# Mutating a nanobody against a bacterial hemerythrin-like protein

How can a binder grip a surface where hydrophobic side chains lie beside charged ones and a glycine-rich loop offers mostly backbone? It must bury the oily parts without stranding polar groups away from water. This is the problem posed by our target, a bacterial hemerythrin-like domain-containing protein. All structures and binding effects here are predicted by computation, not measured in a laboratory.

Target sequence: MTNITAVLTADHRYQDRLFAAATQAAEQGDWSACHAQFDAFLRALKQHMKIEEEVLFPAFEQASGISGGPTWVMRQEHQQMLAALDRIAAAIAAANTEDFRALAQSFAGLMAAHSTKEEHVLYPLCDEVLPGLNGEKLQEMASQPSAAAPGASRRS

Starting nanobody: QVQLQESGGGLVQAGGSLRLSCAASGTIDENNIFGWYRQAPGKERELVAGIYNEENTGYADSVKSRFTISRDNAKNTVYLQMNSLKPEDTAVYYCAAFDFGSSARLYWGQGTQVTVSS

Folding the sequences together gives this model.
């Protein structure tokens, strides 16, 4: 069984590869490829955030009794990241190389700092506090075509 | 290692105001999350307000618009301004700090009693 830290950290590395591919395409002037890779990144990131905010964070808050701690901050940072990504999407739509480069560099820093806090602090705490929560179950939920609440992943 | 000391509690009439202080000692930086929690007799401890830097604050619905959390980084102190107090606000109020450092530690103060008489 793979723990929460391992599964969600691997998810971050997948998201990192998608964002890097979008950035590389934009540097080559291939805005069609940039748009496709950026959309894939957004889909992967939003599904990852949905699983965290709908499954992981509430479970952590309930089990630990801490609701004004790290999960509260991670939710705020998710909103900041999504707002930054809206501006990046606009730069892609405009094929604006200068804006995209500046916005992507700023976002990469925001994303790295955010991921570090989750990977080094929050996810290990979740593994400690939620020993029964299966990392494979979270990964399965993250890969589903439609986002699901806990327990909905068995629908067929 | 961080130690937290609350002060400013006491007895107040309904409609009155109190200002709680939480003085932190030890190494504290801007990445620390501070929160005020309260526990009334026979109830579970609940979050009242949280602050992460000056821009990120959050409040329980029961205290919105009446309570304000703030932080003075120069004094390493977190405040809870409590206005329009109600008997339902009677509780022990606890300050807590969460360190986003590599040790990931949660620190609690010992609490300060707030009693609101009708």
């Amino acid at each position: 069984m793979t723990n929460i830290t391992a599964v969600l950290t691997a998810d971050h590395r997948y998201q990192d590869r998608l964002f890097a591919a979008a950035t590389q395409a934009a540097e080559q002037g291939d805005w069609s490829a940039c748009h496709a890779q950026f959309d894939a990144f957004l889909r992967a990131l939003k599904q990852h955030m949905k699983i965290e905010e709908e499954v992981l964070f509430p479970a952590f808050e309930q089990a630990s009794g801490i609701s004004g701690g790290p999960t509260w901050v991670m939710r705020q940072e998710h909103q900041q990241m999504l707002a930054a990504l809206d501006r990046i999407a606009a730069a892609i739509a405009a094929a604006n190389t200068e804006d995209f480069r500046a916005l992507a560099q700023s976002f990469a820093g925001l994303m790295a700092a955010h991921s570090t806090k989750e990977e080094h602090v929050l996810y290990p705490l979740c593994d400690e506090v939620l020993p029964g929560l299966n990392g494979e179950k979270l990964q399965e939920m993250a890969s589903q075509p439609s986002a699901a609440a806990p327990g909905a992943s068995r629908r067929s | 290692q961080v130690q937290l000391q609350e002060s400013g509690g006491g007895l107040v009439q309904a409609g009155g105001s109190l200002r709680l202080s939480c003085a932190a000692s030890g190494t504290i930086d801007e990445n620390n999350i501070f929160g005020w929690y309260r526990q009334a007799p026979g109830k579970e401890r609940e979050l009242v307000a949280g602050i992460y830097n000056e821009e990120n604050t959050g409040y329980a619905d029961s205290v919105k618009s009446r309570f304000t959390i703030s932080r003075d980084n120069a004094k390493n102190t977190v405040y809870l301004q409590m206005n329009s107090l109600k008997p339902e606000d009677t509780a022990v109020y606890y300050c807590a700090a969460f360190d986003f450092g590599s040790s990931a530690r949660l620190y609690w103060g010992q609490g300060t009693q707030v009693t609101v008489s009708s």

Numbering is sequential along each chain and follows no antibody scheme. In the starting model, the nanobody's Ile33 (CDR1) and Tyr52 (CDR2) meet target Trp72 and Val73, while Phe98 and Phe100 (CDR3) cover the patch around target Pro70 and Val121. Each design is made from and compared with the reference, the best design so far, which is initially the starting nanobody.

## Design 1: Phe50, Glu100 and Phe104

Phenylalanine in place of Gly50, glutamate in place of Phe100 and phenylalanine in place of Ala104 give a large predicted loss. In the reference, Phe100 lies against target Pro70, Val73, Met74, Lys117 and Val121. The mutant cannot be placed reliably, but burying a carboxylate in this mostly nonpolar patch is probably costly.

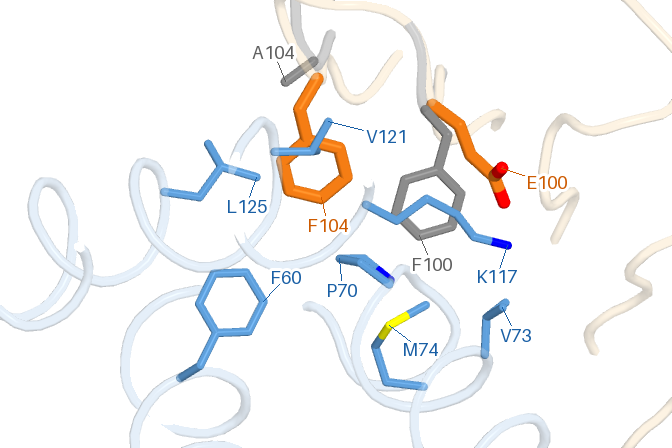
Glu100 and Phe104 are overlaid on the reference pose near target Met74, Val121 and Leu125, with old side chains gray, new ones orange and target residues blue. The close-ups each come from a single predicted structure, whose polar contacts are dashed; the description keeps to bonds found in a majority of the models.

## Design 2: His33, Phe50 and Met51

Histidine in place of Ile33, phenylalanine in place of Gly50 and methionine in place of Ile51 are expected to hurt greatly. Ile33 rests on target Gly69, Trp72 and Val73, whereas the other two only graze Trp72. The new contacts are uncertain, though a polar ring may substitute poorly for isoleucine.

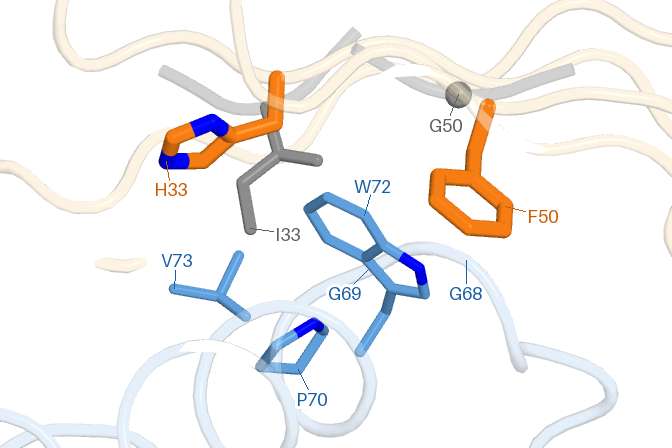
The mutations to His33 and Phe50 appear with target Gly69, Trp72 and Val73.

## Design 3: Leu98 and Met106

With leucine in place of Phe98 and methionine in place of Leu106, the nanobody is a much poorer predicted binder. Phe98 covers target Pro70, Val121 and Leu125, and Leu106 meets target Ile66. No dependable binding geometry emerges. Both replacements remain hydrophobic, which suggests that shape matters too.

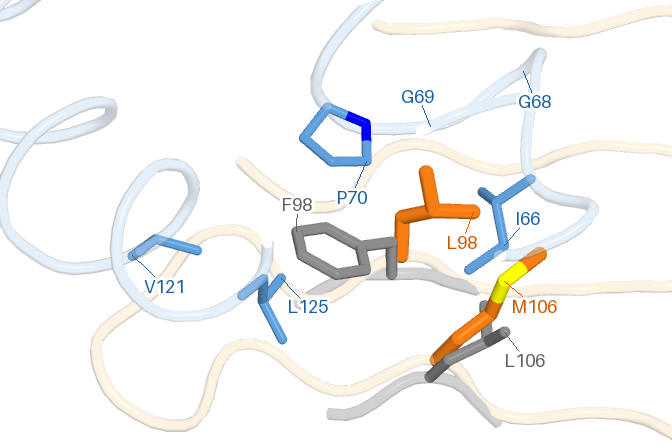
Leu98 and Met106 are overlaid on the reference pose beside target Ile66, Pro70 and Leu125.

## Design 4: Gly52, Ile57 and Leu98

The predicted effect of glycine in place of Tyr52, isoleucine in place of Thr57 and leucine in place of Phe98 is strongly negative. Tyr52 touches target Trp72 and Val73 and hydrogen-bonds to Lys117. The mutant's placement is unresolved, but glycine has no side chain for either job, and two aromatic rings disappear together.

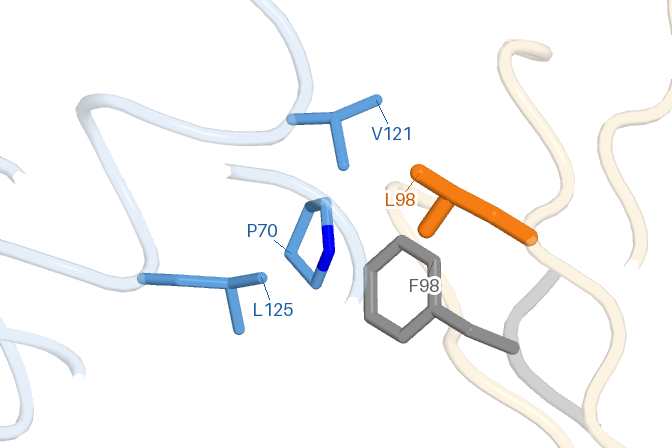
Leucine in place of Phe98 is shown with target Pro70, Val121 and Leu125.

## Design 5: Leu33, Ala50 and Ser51

Leucine in place of Ile33, alanine in place of Gly50 and serine in place of Ile51 bring a large predicted loss. Without a trustworthy model of the complex, explanations are tentative. Leucine's different branching may fit target Trp72 and Val73 less well, or serine may weaken the packing that supports CDR2.

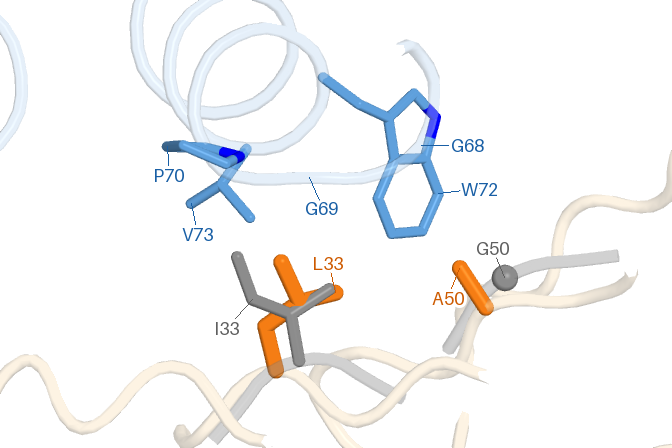
The mutations to Leu33 and Ala50 appear with target Gly69, Trp72 and Val73.

## Design 6: Thr33 and Gln57

Threonine in place of Ile33 and glutamine in place of Thr57 are expected to hurt badly. Thr57 only brushes target Trp72, so suspicion falls on position 33, where threonine keeps the branching but brings a hydroxyl to a nonpolar contact. The modelled complex is too uncertain to confirm this.

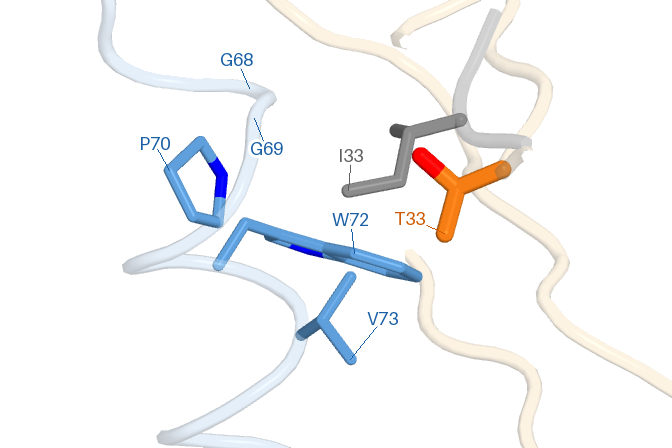
Threonine in place of Ile33 is shown with target Gly69, Pro70, Trp72 and Val73.

## Design 7: Ile57, Phe58 and Asp106

Isoleucine in place of Thr57, phenylalanine in place of Gly58 and aspartate in place of Leu106 make a poorer predicted binder. Positions 57 and 58 start at the fringe of target Trp72, while Leu106 leans on target Ile66. The new arrangement is unclear, but aspartate is an unlikely partner for that hydrocarbon side chain.

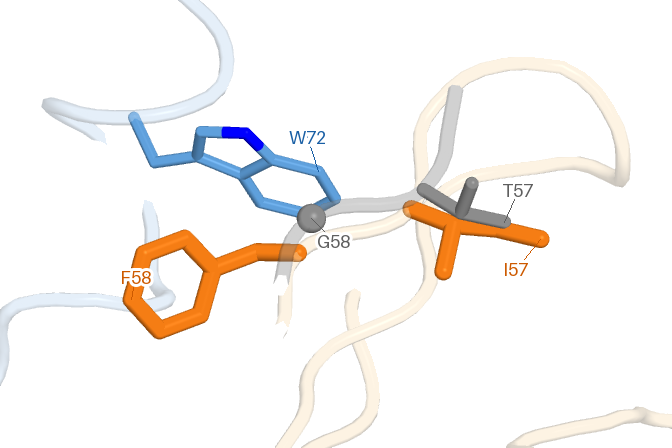
The mutations to Phe58 and Ile57 appear with target Trp72.

## Design 8: Ile52 and Tyr100

For isoleucine in place of Tyr52 and tyrosine in place of Phe100, the predicted effect is strongly negative. Isoleucine cannot reproduce the hydrogen bond to target Lys117, and tyrosine may push a hydroxyl into the patch around target Met74. Either could matter, and no reliable pose distinguishes them.

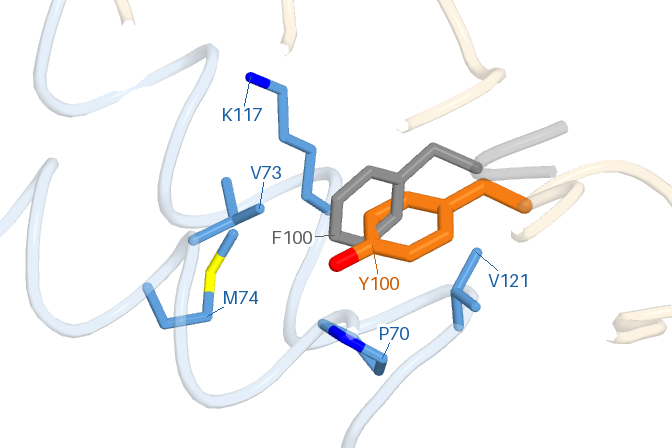
Tyrosine in place of Phe100 is shown with target Val73, Met74, Lys117 and Val121.

## Design 9: Trp100 and Thr101

Tryptophan in place of Phe100 and threonine in place of Gly101 give a predicted gain. Trp100 meets the same five target residues as phenylalanine, and its larger ring may cover them more fully. Thr101, like glycine, hardly reaches target Val121, though it could restrain the loop.

Elsewhere, framework Tyr37 and Trp108 gain contact with target Ile66, while the nanobody's Ala104 leaves target Leu125. Both mutations enter the new reference, with the credit undivided.

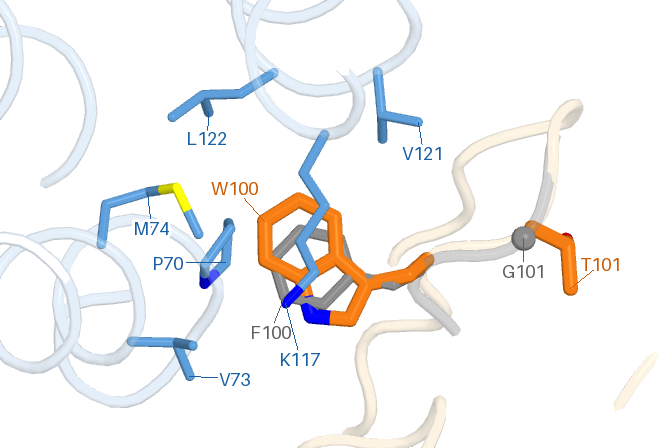
The mutations to Trp100 and Thr101 appear with target Pro70, Met74, Lys117 and Val121.

## Design 10: Trp51, Arg52 and Asp56

Tryptophan in place of Ile51, arginine in place of Tyr52 and aspartate in place of Asn56 are expected to hurt greatly. In the reference, Tyr52 lies against target Trp72, Val73 and Gln76. The mutant has no convincing placement. Losing that ring or crowding CDR2 with tryptophan could be responsible.

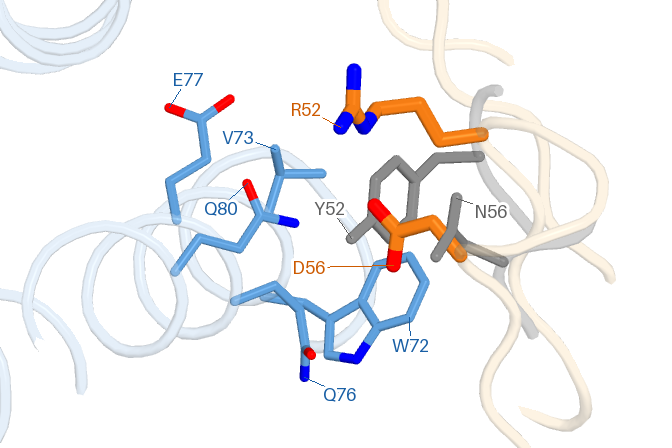
The mutations to Arg52 and Asp56 appear with target Trp72, Val73 and Gln76.

## Design 11: Lys50, Arg52 and Asn101

Lysine in place of Gly50, arginine in place of Tyr52 and asparagine in place of Thr101 yield a much poorer predicted binder. Lys50 reaches target Gly68 and Trp72, and the nanobody's Asn56 gains a hydrogen bond to target Gln76, while Asn101 makes no lasting contact. Arg52 still touches target Trp72 and Val73 but brings its positive charge near target Lys117. That repulsion may outweigh the added contacts.

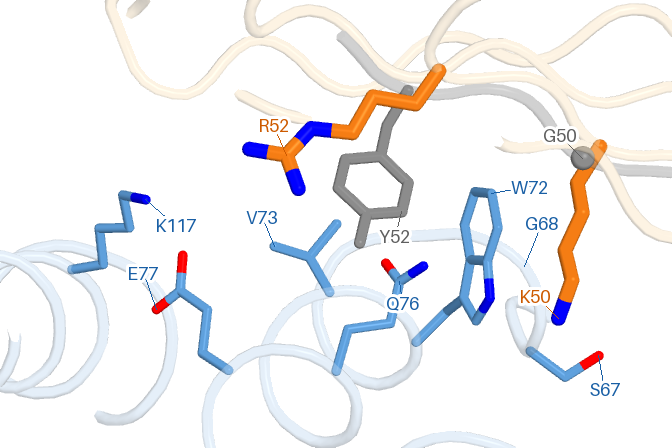
The mutations to Arg52 and Lys50 appear with target Gly68, Trp72 and Lys117.

## Design 12: Ile58 and Phe100

Isoleucine in place of Gly58 and phenylalanine in place of Trp100 produce a predicted loss. Ile58 and nearby Asn56 settle against target Trp72, and Phe100 keeps all of tryptophan's partners. The contacts alone do not explain the loss, which fits a preference for the larger ring without isolating it.

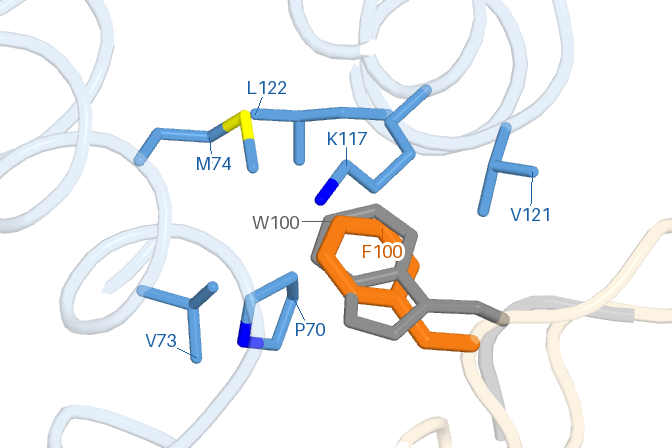
Phenylalanine in place of Trp100 is shown with target Pro70, Met74 and Val121.

## Design 13: Asn58, Pro102 and Val106

Asparagine in place of Gly58, proline in place of Ser102 and valine in place of Leu106 are expected to help. Asn58 rests on target Trp72, which glycine only grazes. Pro102 comes just within reach of target His120 and Val121 and may stiffen CDR3, while Val106 preserves the contact with target Ile66. Their contributions cannot be separated, and all three join the reference.

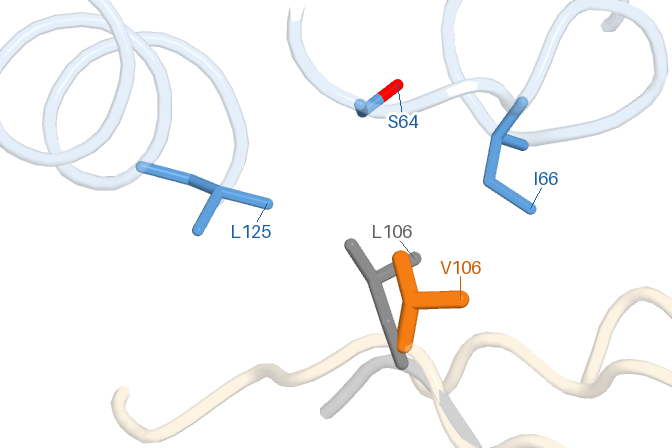
Valine in place of Leu106 is shown with target Ser64, Ile66 and Leu125.

## Design 14: Arg56, Tyr98 and Ser101

The predicted effect of arginine in place of Asn56, tyrosine in place of Phe98 and serine in place of Thr101 is strongly negative. Arg56 makes fuller contact with target Trp72, Ser101 remains peripheral, and Tyr98 retains target Pro70, Val121 and Leu125. The contacts offer no clear cause, although burying tyrosine's hydroxyl among nonpolar residues could be expensive.

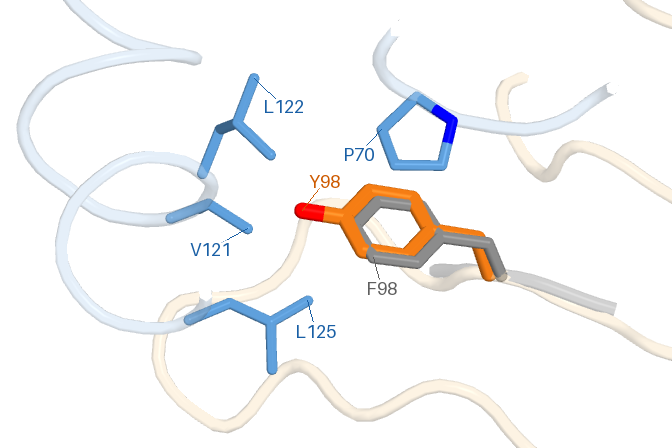
Tyrosine in place of Phe98 is shown with target Pro70, Val121, Leu122 and Leu125.

## Design 15: Val51 and Ile100

Valine in place of Ile51 and isoleucine in place of Trp100 give a large predicted loss. Position 51 stays marginal, but Ile100 loses target Pro70, Val73 and Met74 and only skims Lys117 and Val121. The nanobody's Tyr37 and Trp108 also leave target Ile66, although Ala104 regains target Leu125. Isoleucine seems too small to span this patch.

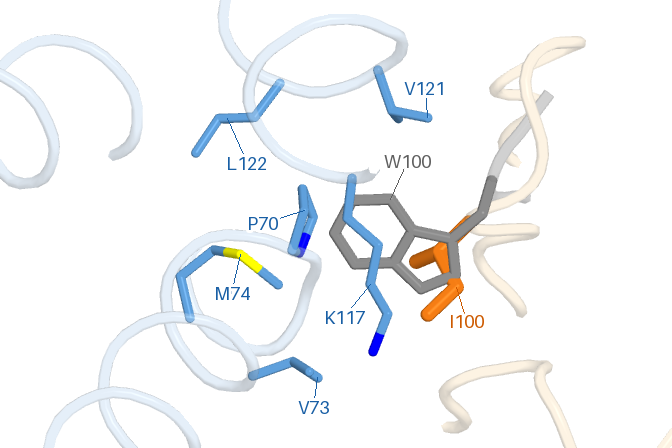
Isoleucine in place of Trp100 is shown with target Pro70, Val73, Met74 and Val121.

## Design 16: Val33 and Phe58

With valine in place of Ile33 and phenylalanine in place of Asn58, the nanobody is a poorer predicted binder. The shorter Val33 loses target Pro70, which Ile33 reaches in the reference, and this may explain the decline. Phe58 keeps the contact with target Trp72, and a regained hydrogen bond from Tyr52 to target Lys117 does not appear to compensate.

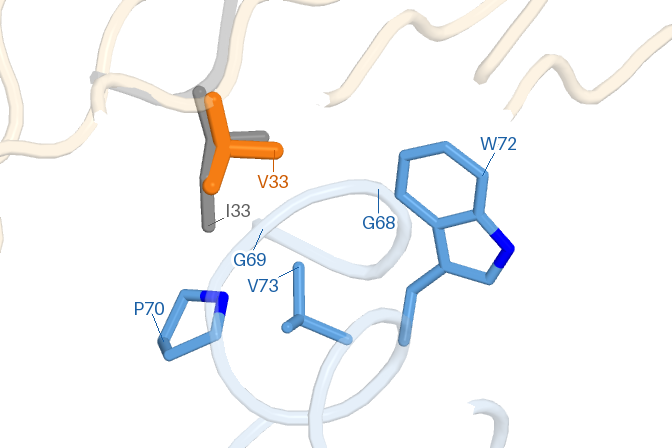
Valine in place of Ile33 is shown with target Gly69, Pro70, Trp72 and Val73.

## Design 17: Leu28, Thr32 and Ile57

Leucine in place of Ile28, threonine in place of Asn32 and isoleucine in place of Thr57 leave predicted binding essentially unchanged. Positions 28 and 32 have no persistent target contact before or after, and position 57 still only brushes target Trp72, which probably explains the tolerance. The reference stays as it is.

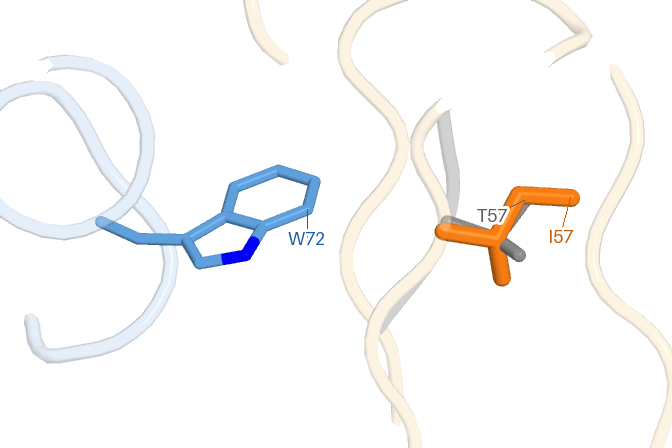
Isoleucine in place of Thr57 is shown with target Trp72.

## The resulting nanobody

Design 13 is the best overall, carrying Asn58, Trp100, Thr101, Pro102 and Val106. It is a far better predicted binder than the starting nanobody. Its interface, modelled with moderate confidence, also includes a salt bridge from Arg105 to target Glu128.

Final sequence: QVQLQESGGGLVQAGGSLRLSCAASGTIDENNIFGWYRQAPGKERELVAGIYNEENTNYADSVKSRFTISRDNAKNTVYLQMNSLKPEDTAVYYCAAFDWTPSARVYWGQGTQVTVSS

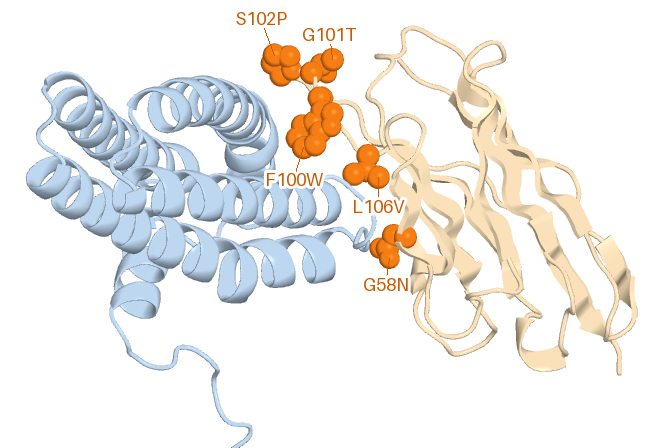
The final complex shows the target in pale blue and the nanobody in pale orange, with mutated side chains as orange spheres.

## What this target wants from a binder

The predictions favor an aromatic core in CDR3: tryptophan at 100 over target Pro70, Val73, Met74, Lys117 and Val121, and phenylalanine at 98 reaching target Leu125. They favor keeping Ile33 and Tyr52 against target Trp72 and Val73, with Asn58 alongside. Hydrophobic Val106, Tyr37 and Trp108 surround target Ile66, and Tyr37 also hydrogen-bonds to the backbone of target Gly68. Thr101 and Pro102 may contribute by shaping the loop.

The predictions disfavor designs that shrink the core side chains, add hydroxyls or charges to the nonpolar contacts, or put positive charge near target Lys117. Every design that replaces Gly50 also fares poorly. Because mutations always come in groups, these preferences are inferences, but together they suggest that well-fitted nonpolar packing matters more here than extra contacts at the rim.